The target was a PilZ domain-containing protein from Clostridium, and the sequence used may represent a single domain of it. The starting site lay mainly on its β-strands, with an adjoining loop and helix.

Target sequence: MIENFLDKKATILKKEKRANKRYKYDYNFKIESVNLKEINLDVLGVNISTNGIAFISNISFEKGDMLSIAFKFNNVTIPAIIKVQHVNICDTGFFVGGEFIAMQNMYREVLKRGCETFSVK

Starting design, a 68-residue minibinder: NLMALMYIIIKKLEPLIKRIGRENPGEDFEIDVPFEGFTITLDVEYDVEDDPADDSFRIVFDVPPNPQ

Predicted starting complex, target first:
Amino acid sequence: MIENFLDKKATILKKEKRANKRYKYDYNFKIESVNLKEINLDVLGVNISTNGIAFISNISFEKGDMLSIAFKFNNVTIPAIIKVQHVNICDTGFFVGGEFIAMQNMYREVLKRGCETFSVK
Amino acid sequence: NLMALMYIIIKKLEPLIKRIGRENPGEDFEIDVPFEGFTITLDVEYDVEDDPADDSFRIVFDVPPNPQ
């Protein structure tokens, strides 16, 4: 049977602004590189989902930058590449939203299972 | 470094990934990437948007247990 994309299209509006549920994630993590250029910058996490992670940084990024990161989740350090989707100025620096664009399957499973646990049902 | 390798692979294959994703909307696909005697399989989810500049994709991959 076809579970078409049109049910997925949802609407969006303001209240359900997030397609995937976001969970608080306020641990520091490291950005190892930006577009392959090593920087080894520590940043403060803000939230996480199965599709992305948001953080606060003292330096800014451009939309489309690809960051190699390593973050701790459920006692596992997960390496991933994220693509910057949003950068906003805030009181404490730059609020950055990134989408996971590459991850090993074993780590993606850890992230998915952990996020399901946060959901509880 | 594996993430540096993945970055390079993504940058090289980005035009191909976009072409396949735009030609096959709503389909997931795989790309086999040969590298030094073994193959890395990329499982790609590609999201087509009204503006192609807003397209996005996600890659899940496996590394062979002993790349000798």

All structures and binding effects described here were inferred by computation, and none was observed experimentally.

At the start, the binder's helix laid M3 against target P79 and A80, and Y7, I10 and K11 around target M66, while its E14 formed a salt bridge with target K83. On the binder's third strand, I59 and F61 paired their backbones with the target stretch from I101 to N105. Each new design made replacements in the best binder so far, the incumbent, and was compared with it.

## Design 1: L2→R and V63→R

With L2→R and V63→R, the design was expected to be a weaker binder than the start. Binder L2 had rested against target Q104. Arginine there made no lasting contact, while R63 on the third strand took over at Q104. New contacts elsewhere, with target F5, K9 and R108, left the decline without a clear explanation. The start remained the incumbent.

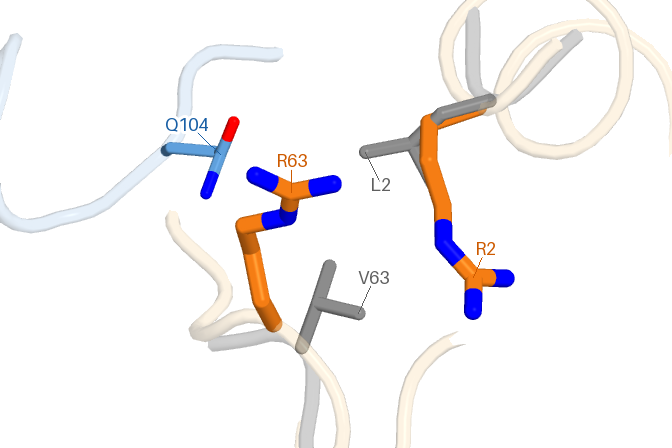
L2→R and V63→R near target Q104, with the old binder laid onto the new pose, old side chains in gray, new ones in orange and target residues in blue. Only one of the repeated predictions is pictured each time, with dashes for its possible hydrogen bonds; some don't hold up in repeat predictions, and the text doesn't count them.

## Design 2: Y7→L

The helix replacement Y7→L left predicted binding about the same. Leucine kept the tyrosine's contacts with target N35, L36 and M66 and added I81 as the pose shifted. This largely nonpolar patch apparently did not require an aromatic ring. The incumbent stayed.

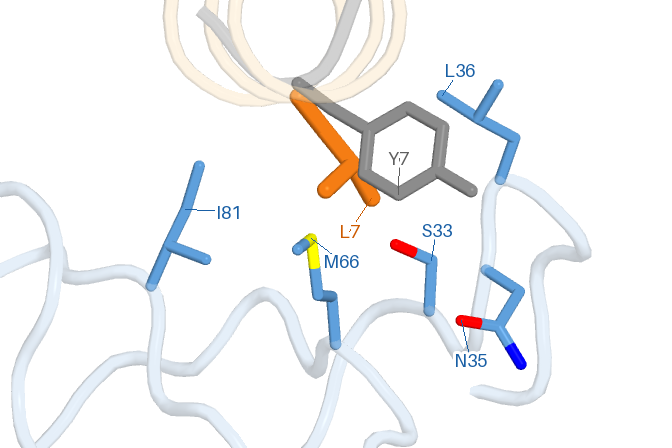
Y7→L among target S33, N35, L36, M66 and I81.

## Design 3: E27→K and E30→R

Together, E27→K and E30→R were expected to make a stronger binder. Neither glutamate had engaged the target steadily. Now binder K27, in a loop, lay against target I12, and R30, on the first strand, paired its backbone with target T11 and leaned on target L13. Removing negative charge from an acidic binder segment may have helped it settle along this target strand, though neither replacement was tested alone. This design became the incumbent.

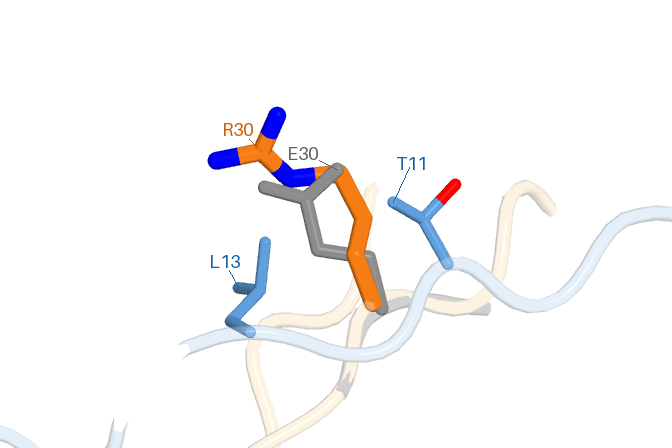
E30→R beside target T11 and L13, with the old binder laid onto the new pose.

## Design 4: L13→V and R30→D

The design carrying L13→V and R30→D was expected to be a weaker binder. On the binder's helix, valine lost the leucine's contact with target L6, and L16 parted from target D7. Binder D30 kept the backbone bond to target T11 but no longer covered target L13. Both shorter side chains probably buried less surface, and neither was kept.

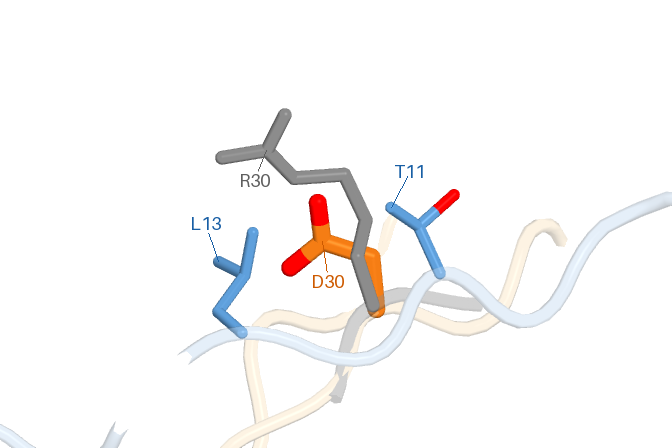
R30→D beside target T11 and L13.

## Design 5: D28→S

D28→S made little difference to expected binding. On the binder's first strand, serine preserved backbone pairing with target L13 and hydrogen-bonded to the backbone of target K14. It gave up the aspartate's contacts with target K15 and E16 and its salt bridge with R18, which suggested that these were dispensable here. The incumbent kept D28.

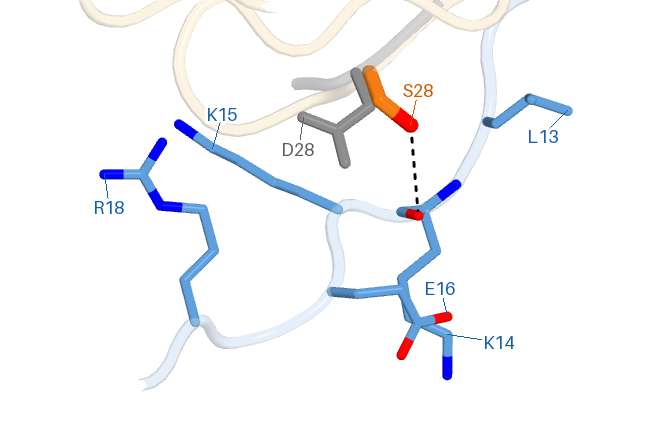
D28→S with target L13, K14, K15, E16 and R18.

## Design 6: R30→Y and D32→M

Combining R30→Y and D32→M gave what was expected to be a far weaker binder. Tyrosine lost the arginine's hold on target T11 and L13, and methionine found no steady partner where aspartate had grazed target L6. Binder D28 also lost its hydrogen bond to target E16. The first strand seemed to have loosened, and the pair was dropped.

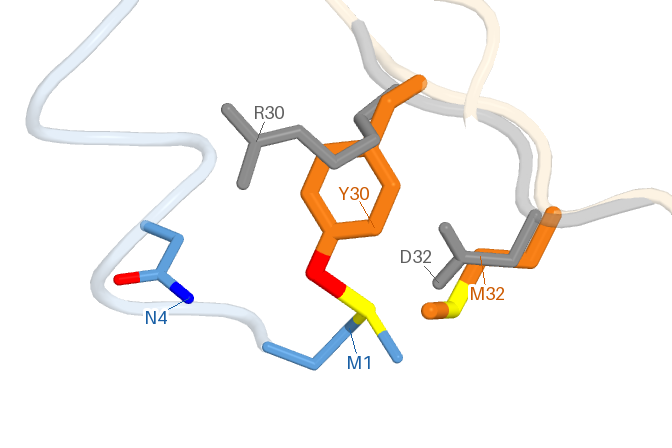
R30→Y and D32→M near target M1 and N4, with the old binder laid onto the new pose.

## Design 7: I20→V and F57→H

After I20→V in the helix and F57→H in the third strand, a weaker binder was expected. Valine settled against target A10, which isoleucine had only brushed, and histidine stayed as marginal near target E99, F100 and I101 as phenylalanine had been. Binder P15 gained target L6, but binder L16 and R19 lost target D7, a possible source of the cost. The incumbent stood.

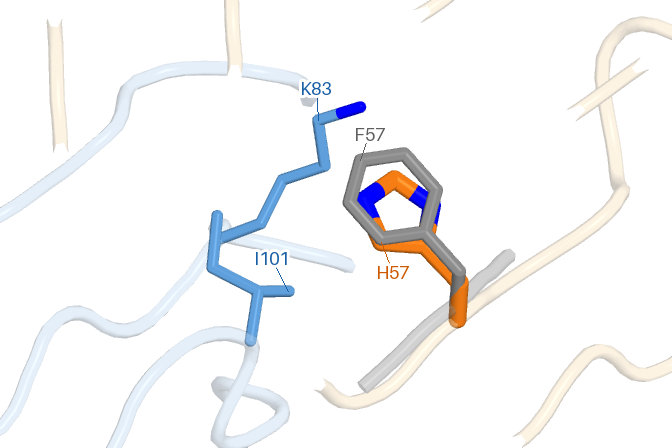
F57→H near target K83 and I101.

## Design 8: N1→D and V60→T

N1→D with V60→T was expected to bind about as well as the incumbent. Binder position 1 had no stable contact in either form. On the third strand, threonine, similar in shape to valine, stayed against target N105 and R108 and added a hydrogen bond to R108. Binder E45 lost its salbridge to that arginine, perhaps cancelling the gain. Neither replacement was retained.

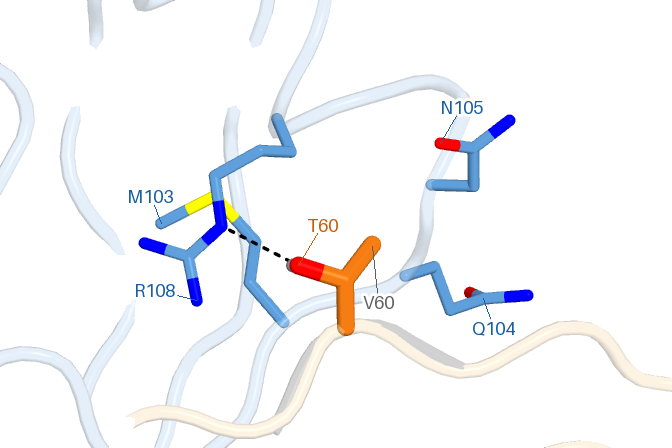
V60→T with target M103, Q104, N105 and R108.

## Design 9: I10→F and R30→H

The replacements I10→F and R30→H were expected to produce a much weaker binder. In the helix, phenylalanine met target I81 and A102 in place of the isoleucine's M66 and I101. Histidine retained the contacts with target T11 and L13. Extra bulk or the loss of arginine's charge might have mattered, but the contacts did not explain so large a drop. Both were discarded.

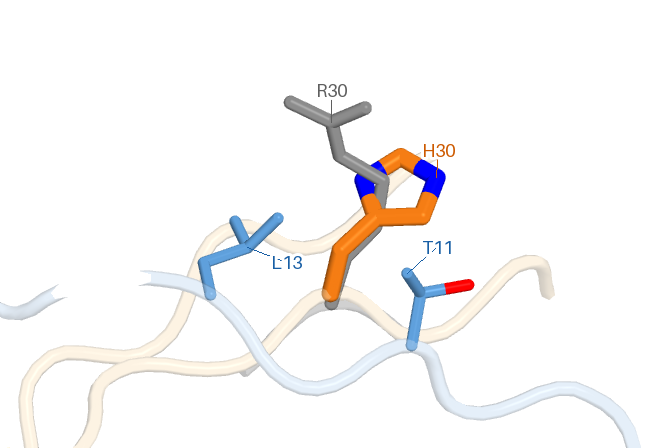
R30→H beside target T11 and L13.

## Design 10: K11→T and D28→S

Pairing K11→T with D28→S yielded a design expected to be a far weaker binder. It adopted a different pose, in which threonine lacked the lysine's contact with target M66 and serine held none of the aspartate's partners. Since D28→S alone had been tolerated, the likely cause was the loss of the long lysine from the helix, alone or in combination. The incumbent was unchanged.

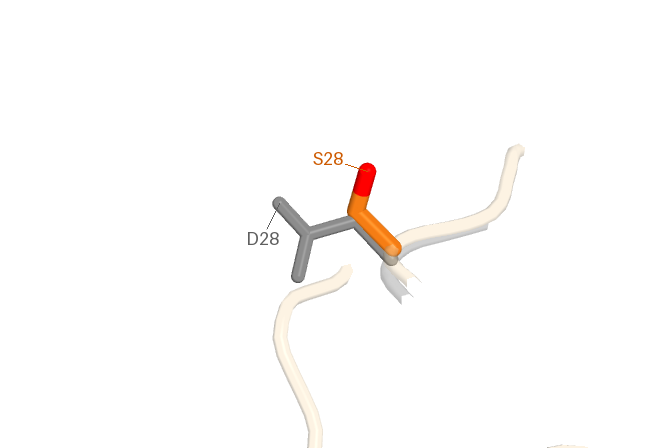
D28→S, with the old binder laid onto the new pose.

## Design 11: R58→F

R58→F, on the third strand, was expected to give a stronger binder. Arginine had formed a salt bridge with target E99 but also sat near the like charge of target R18. Phenylalanine instead nestled against target F100, I101, A102, M103 and R108. Nonpolar burial and relief from repulsion plausibly outweighed the lost salt bridge. The new incumbent carried F58 along with K27 and R30.

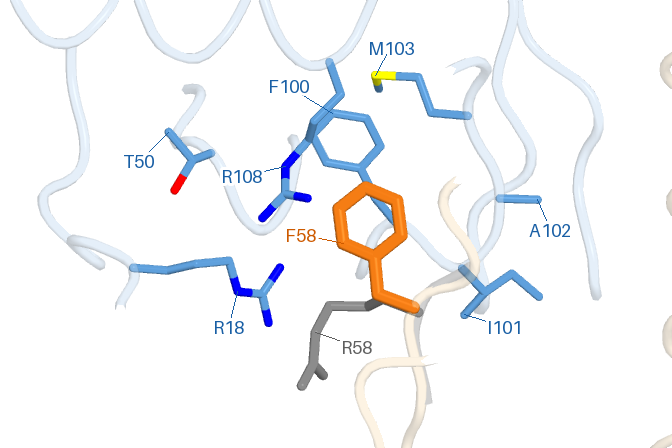
R58→F among target R18, T50, F100, I101, A102, M103 and R108.

## Design 12: Y7→M and E45→Q

With Y7→M and E45→Q, the binder was expected to be neither clearly stronger nor weaker. Flexible methionine kept the tyrosine's partners and also reached target S68 and I81. On the second strand, glutamine traded salt bridges with target R18 and R108 for hydrogen bonds to E16 and R18, removing a like-charge approach to E16. The effects may have been small or offsetting, and the incumbent stayed.

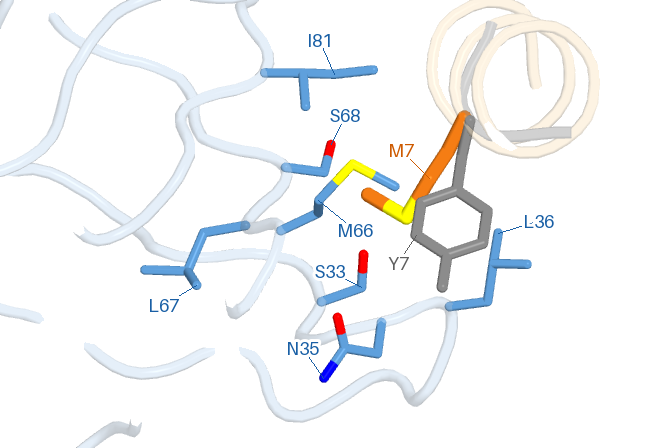
Y7→M among target S33, N35, L36, M66, L67, S68 and I81.

## Design 13: F29→E and E45→D

F29→E and E45→D were expected to weaken the binder. First-strand F29 had covered target I12, a nonpolar contact that glutamate did not maintain. Aspartate at binder position 45 lost the salt bridges to target R18 and R108, possibly for lack of reach. The pose shifted, and binder N24 and K27 also left target I12. The design was set aside.

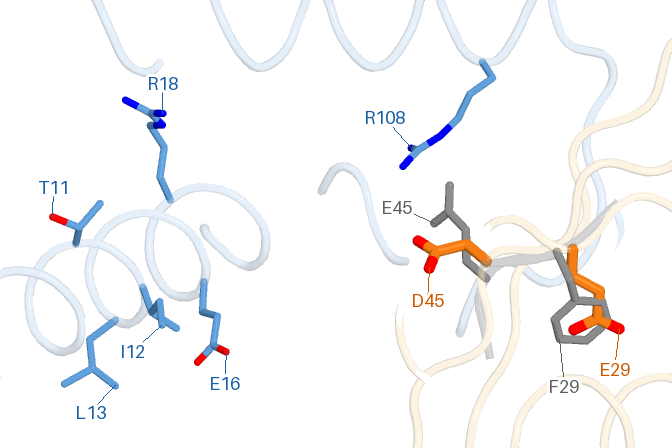
F29→E and E45→D with target T11, I12, L13, E16, R18 and R108.

## Design 14: D32→E and F61→I

The design with D32→E and F61→I was expected to be a much weaker binder. Binder position 32 remained peripheral, skimming target L6 instead of K9. Isoleucine kept the backbone bonds to target M103 and N105 but lost the ring's packing against A102, M103 and Q104. Binder K11 and E14 lost their partners too. The missing ring seemed the likelier cause, although it was not isolated. Neither replacement went forward.

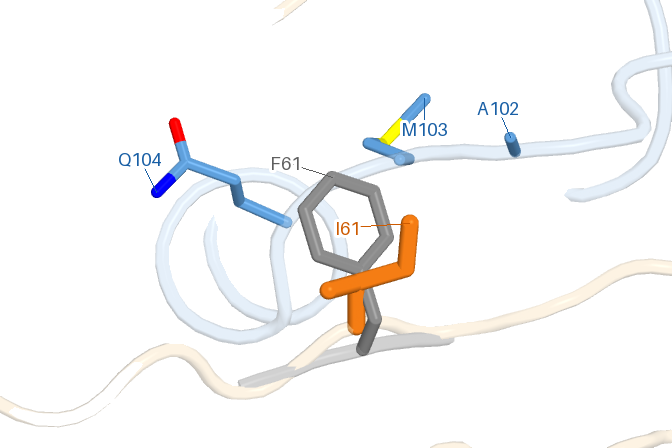
F61→I beside target A102, M103 and Q104.

## Design 15: K27→E and F61→G

From K27→E and F61→G, a far weaker binder was expected. The design could not be placed reliably on the target, so its contacts were unknown. Glycine removed the ring that had covered target A102, M103 and Q104 and may have destabilized the third strand, while glutamate reversed the charge beside target I12. The incumbent held.

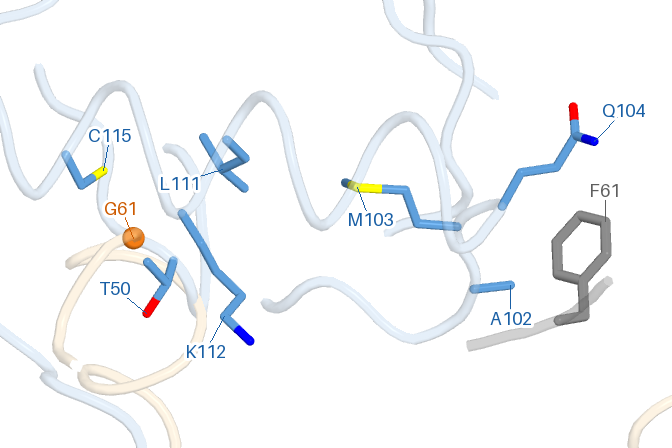
F61→G with the variant laid onto the earlier design's pose, near target residues including A102, M103, Q104 and L111.

## Design 16: F29→D and E45→D

F29→D alongside E45→D was expected to make a much weaker binder. Neither aspartate engaged the target steadily, so the contact with target I12 and the salt bridges to R18 and R108 disappeared as the pose shifted. Only binder position 29 differed from design 13, suggesting that aspartate, short and poorly suited to strands, fitted there even less well than glutamate. The pair was rejected.

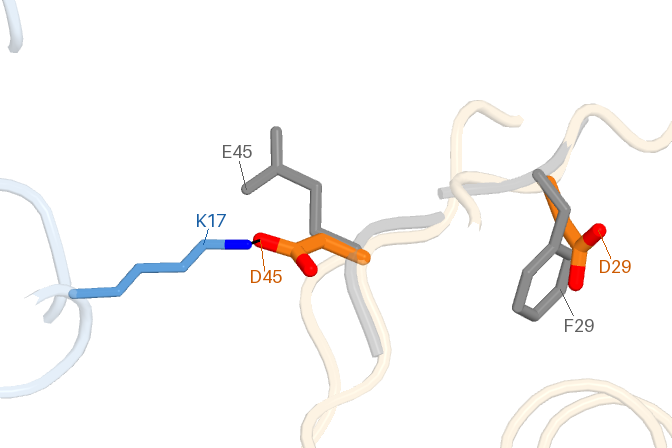
F29→D and E45→D near target K17, with the old binder laid onto the new pose.

## Design 17: D32→P and P64→V

With D32→P and P64→V, the design was expected to be a stronger binder. Proline rested against target K9, which aspartate had only grazed, while binder position 64 stayed off the interface. Binder L16 gained contact with target D7, and binder D28 lost a salt bridge to target K15. Proline may have stiffened the first strand usefully, or valine may have favored the third strand's shape. Both entered the new incumbent.

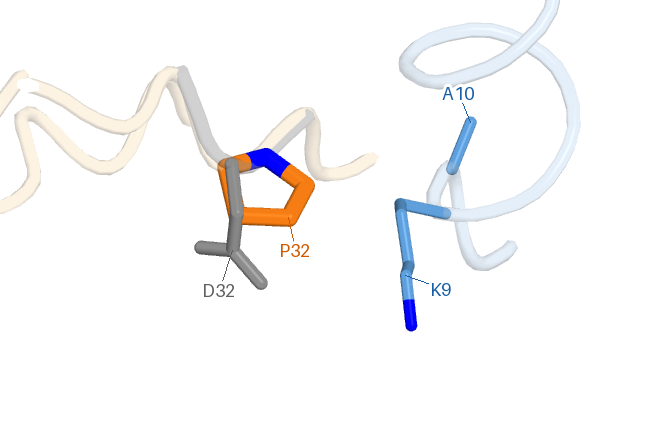
D32→P beside target K9 and A10.

## Design 18: L2→V

L2→V left expected binding essentially unchanged. At the start of the helix, the shorter valine only brushed target Q104, where leucine had made fuller contact, so that contact probably contributed little. The incumbent kept L2.

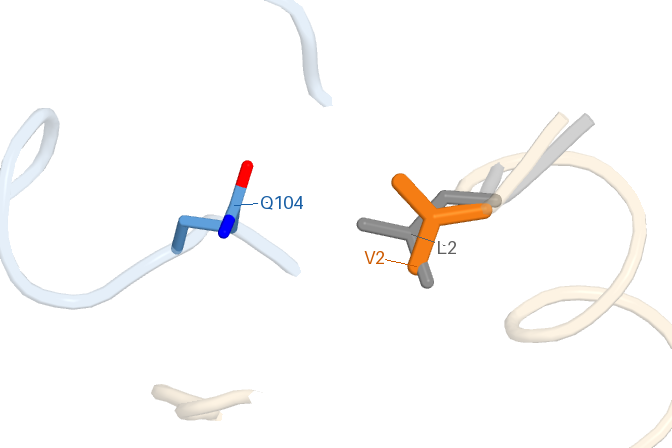
L2→V beside target Q104.

## The resulting binder

Design 17 was the best overall and was expected to be a far stronger binder than the start, with a confidently predicted interface. It carried E27→K, E30→R, D32→P, R58→F and P64→V.

Final sequence: NLMALMYIIIKKLEPLIKRIGRENPGKDFRIPVPFEGFTITLDVEYDVEDDPADDSFFIVFDVVPNPQ

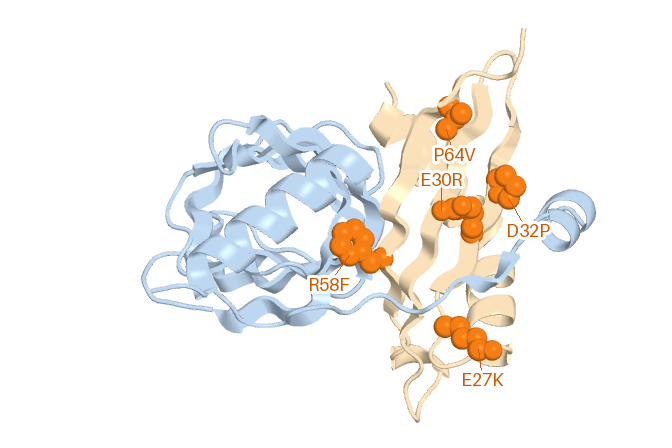
The whole final complex, with the target in pale blue, the binder in pale orange and side chains that differ from the start as orange spheres.

The predictions favored a binder that paired its backbone with the target around both T11–L13 and I101–N105, then covered the adjoining surface with side chains. On the binder's third strand, this meant phenylalanine at 58, the only gain traced to a single replacement, and probably at 61. In and beside the first strand, it meant a hydrophobic F29 and long, positive K27 and R30, with P32 at the edge, although the evidence for each came from paired replacements. In the helix, the favored designs kept I10, K11 and L13, while position 7 accepted tyrosine, leucine or methionine. Binder position 45 appeared to need the reach of glutamate or glutamine toward target R18, and positions 2, 28 and 60 tolerated modest changes.

The predictions disfavored designs with acids at binder positions 27, 29 or 30, rings at 10 or 30, shorter side chains at 11, 13 or 45, or no ring at 61. Added contacts alone did not ensure better predicted binding, and designs that lost the first strand's hold on the target consistently fared worse.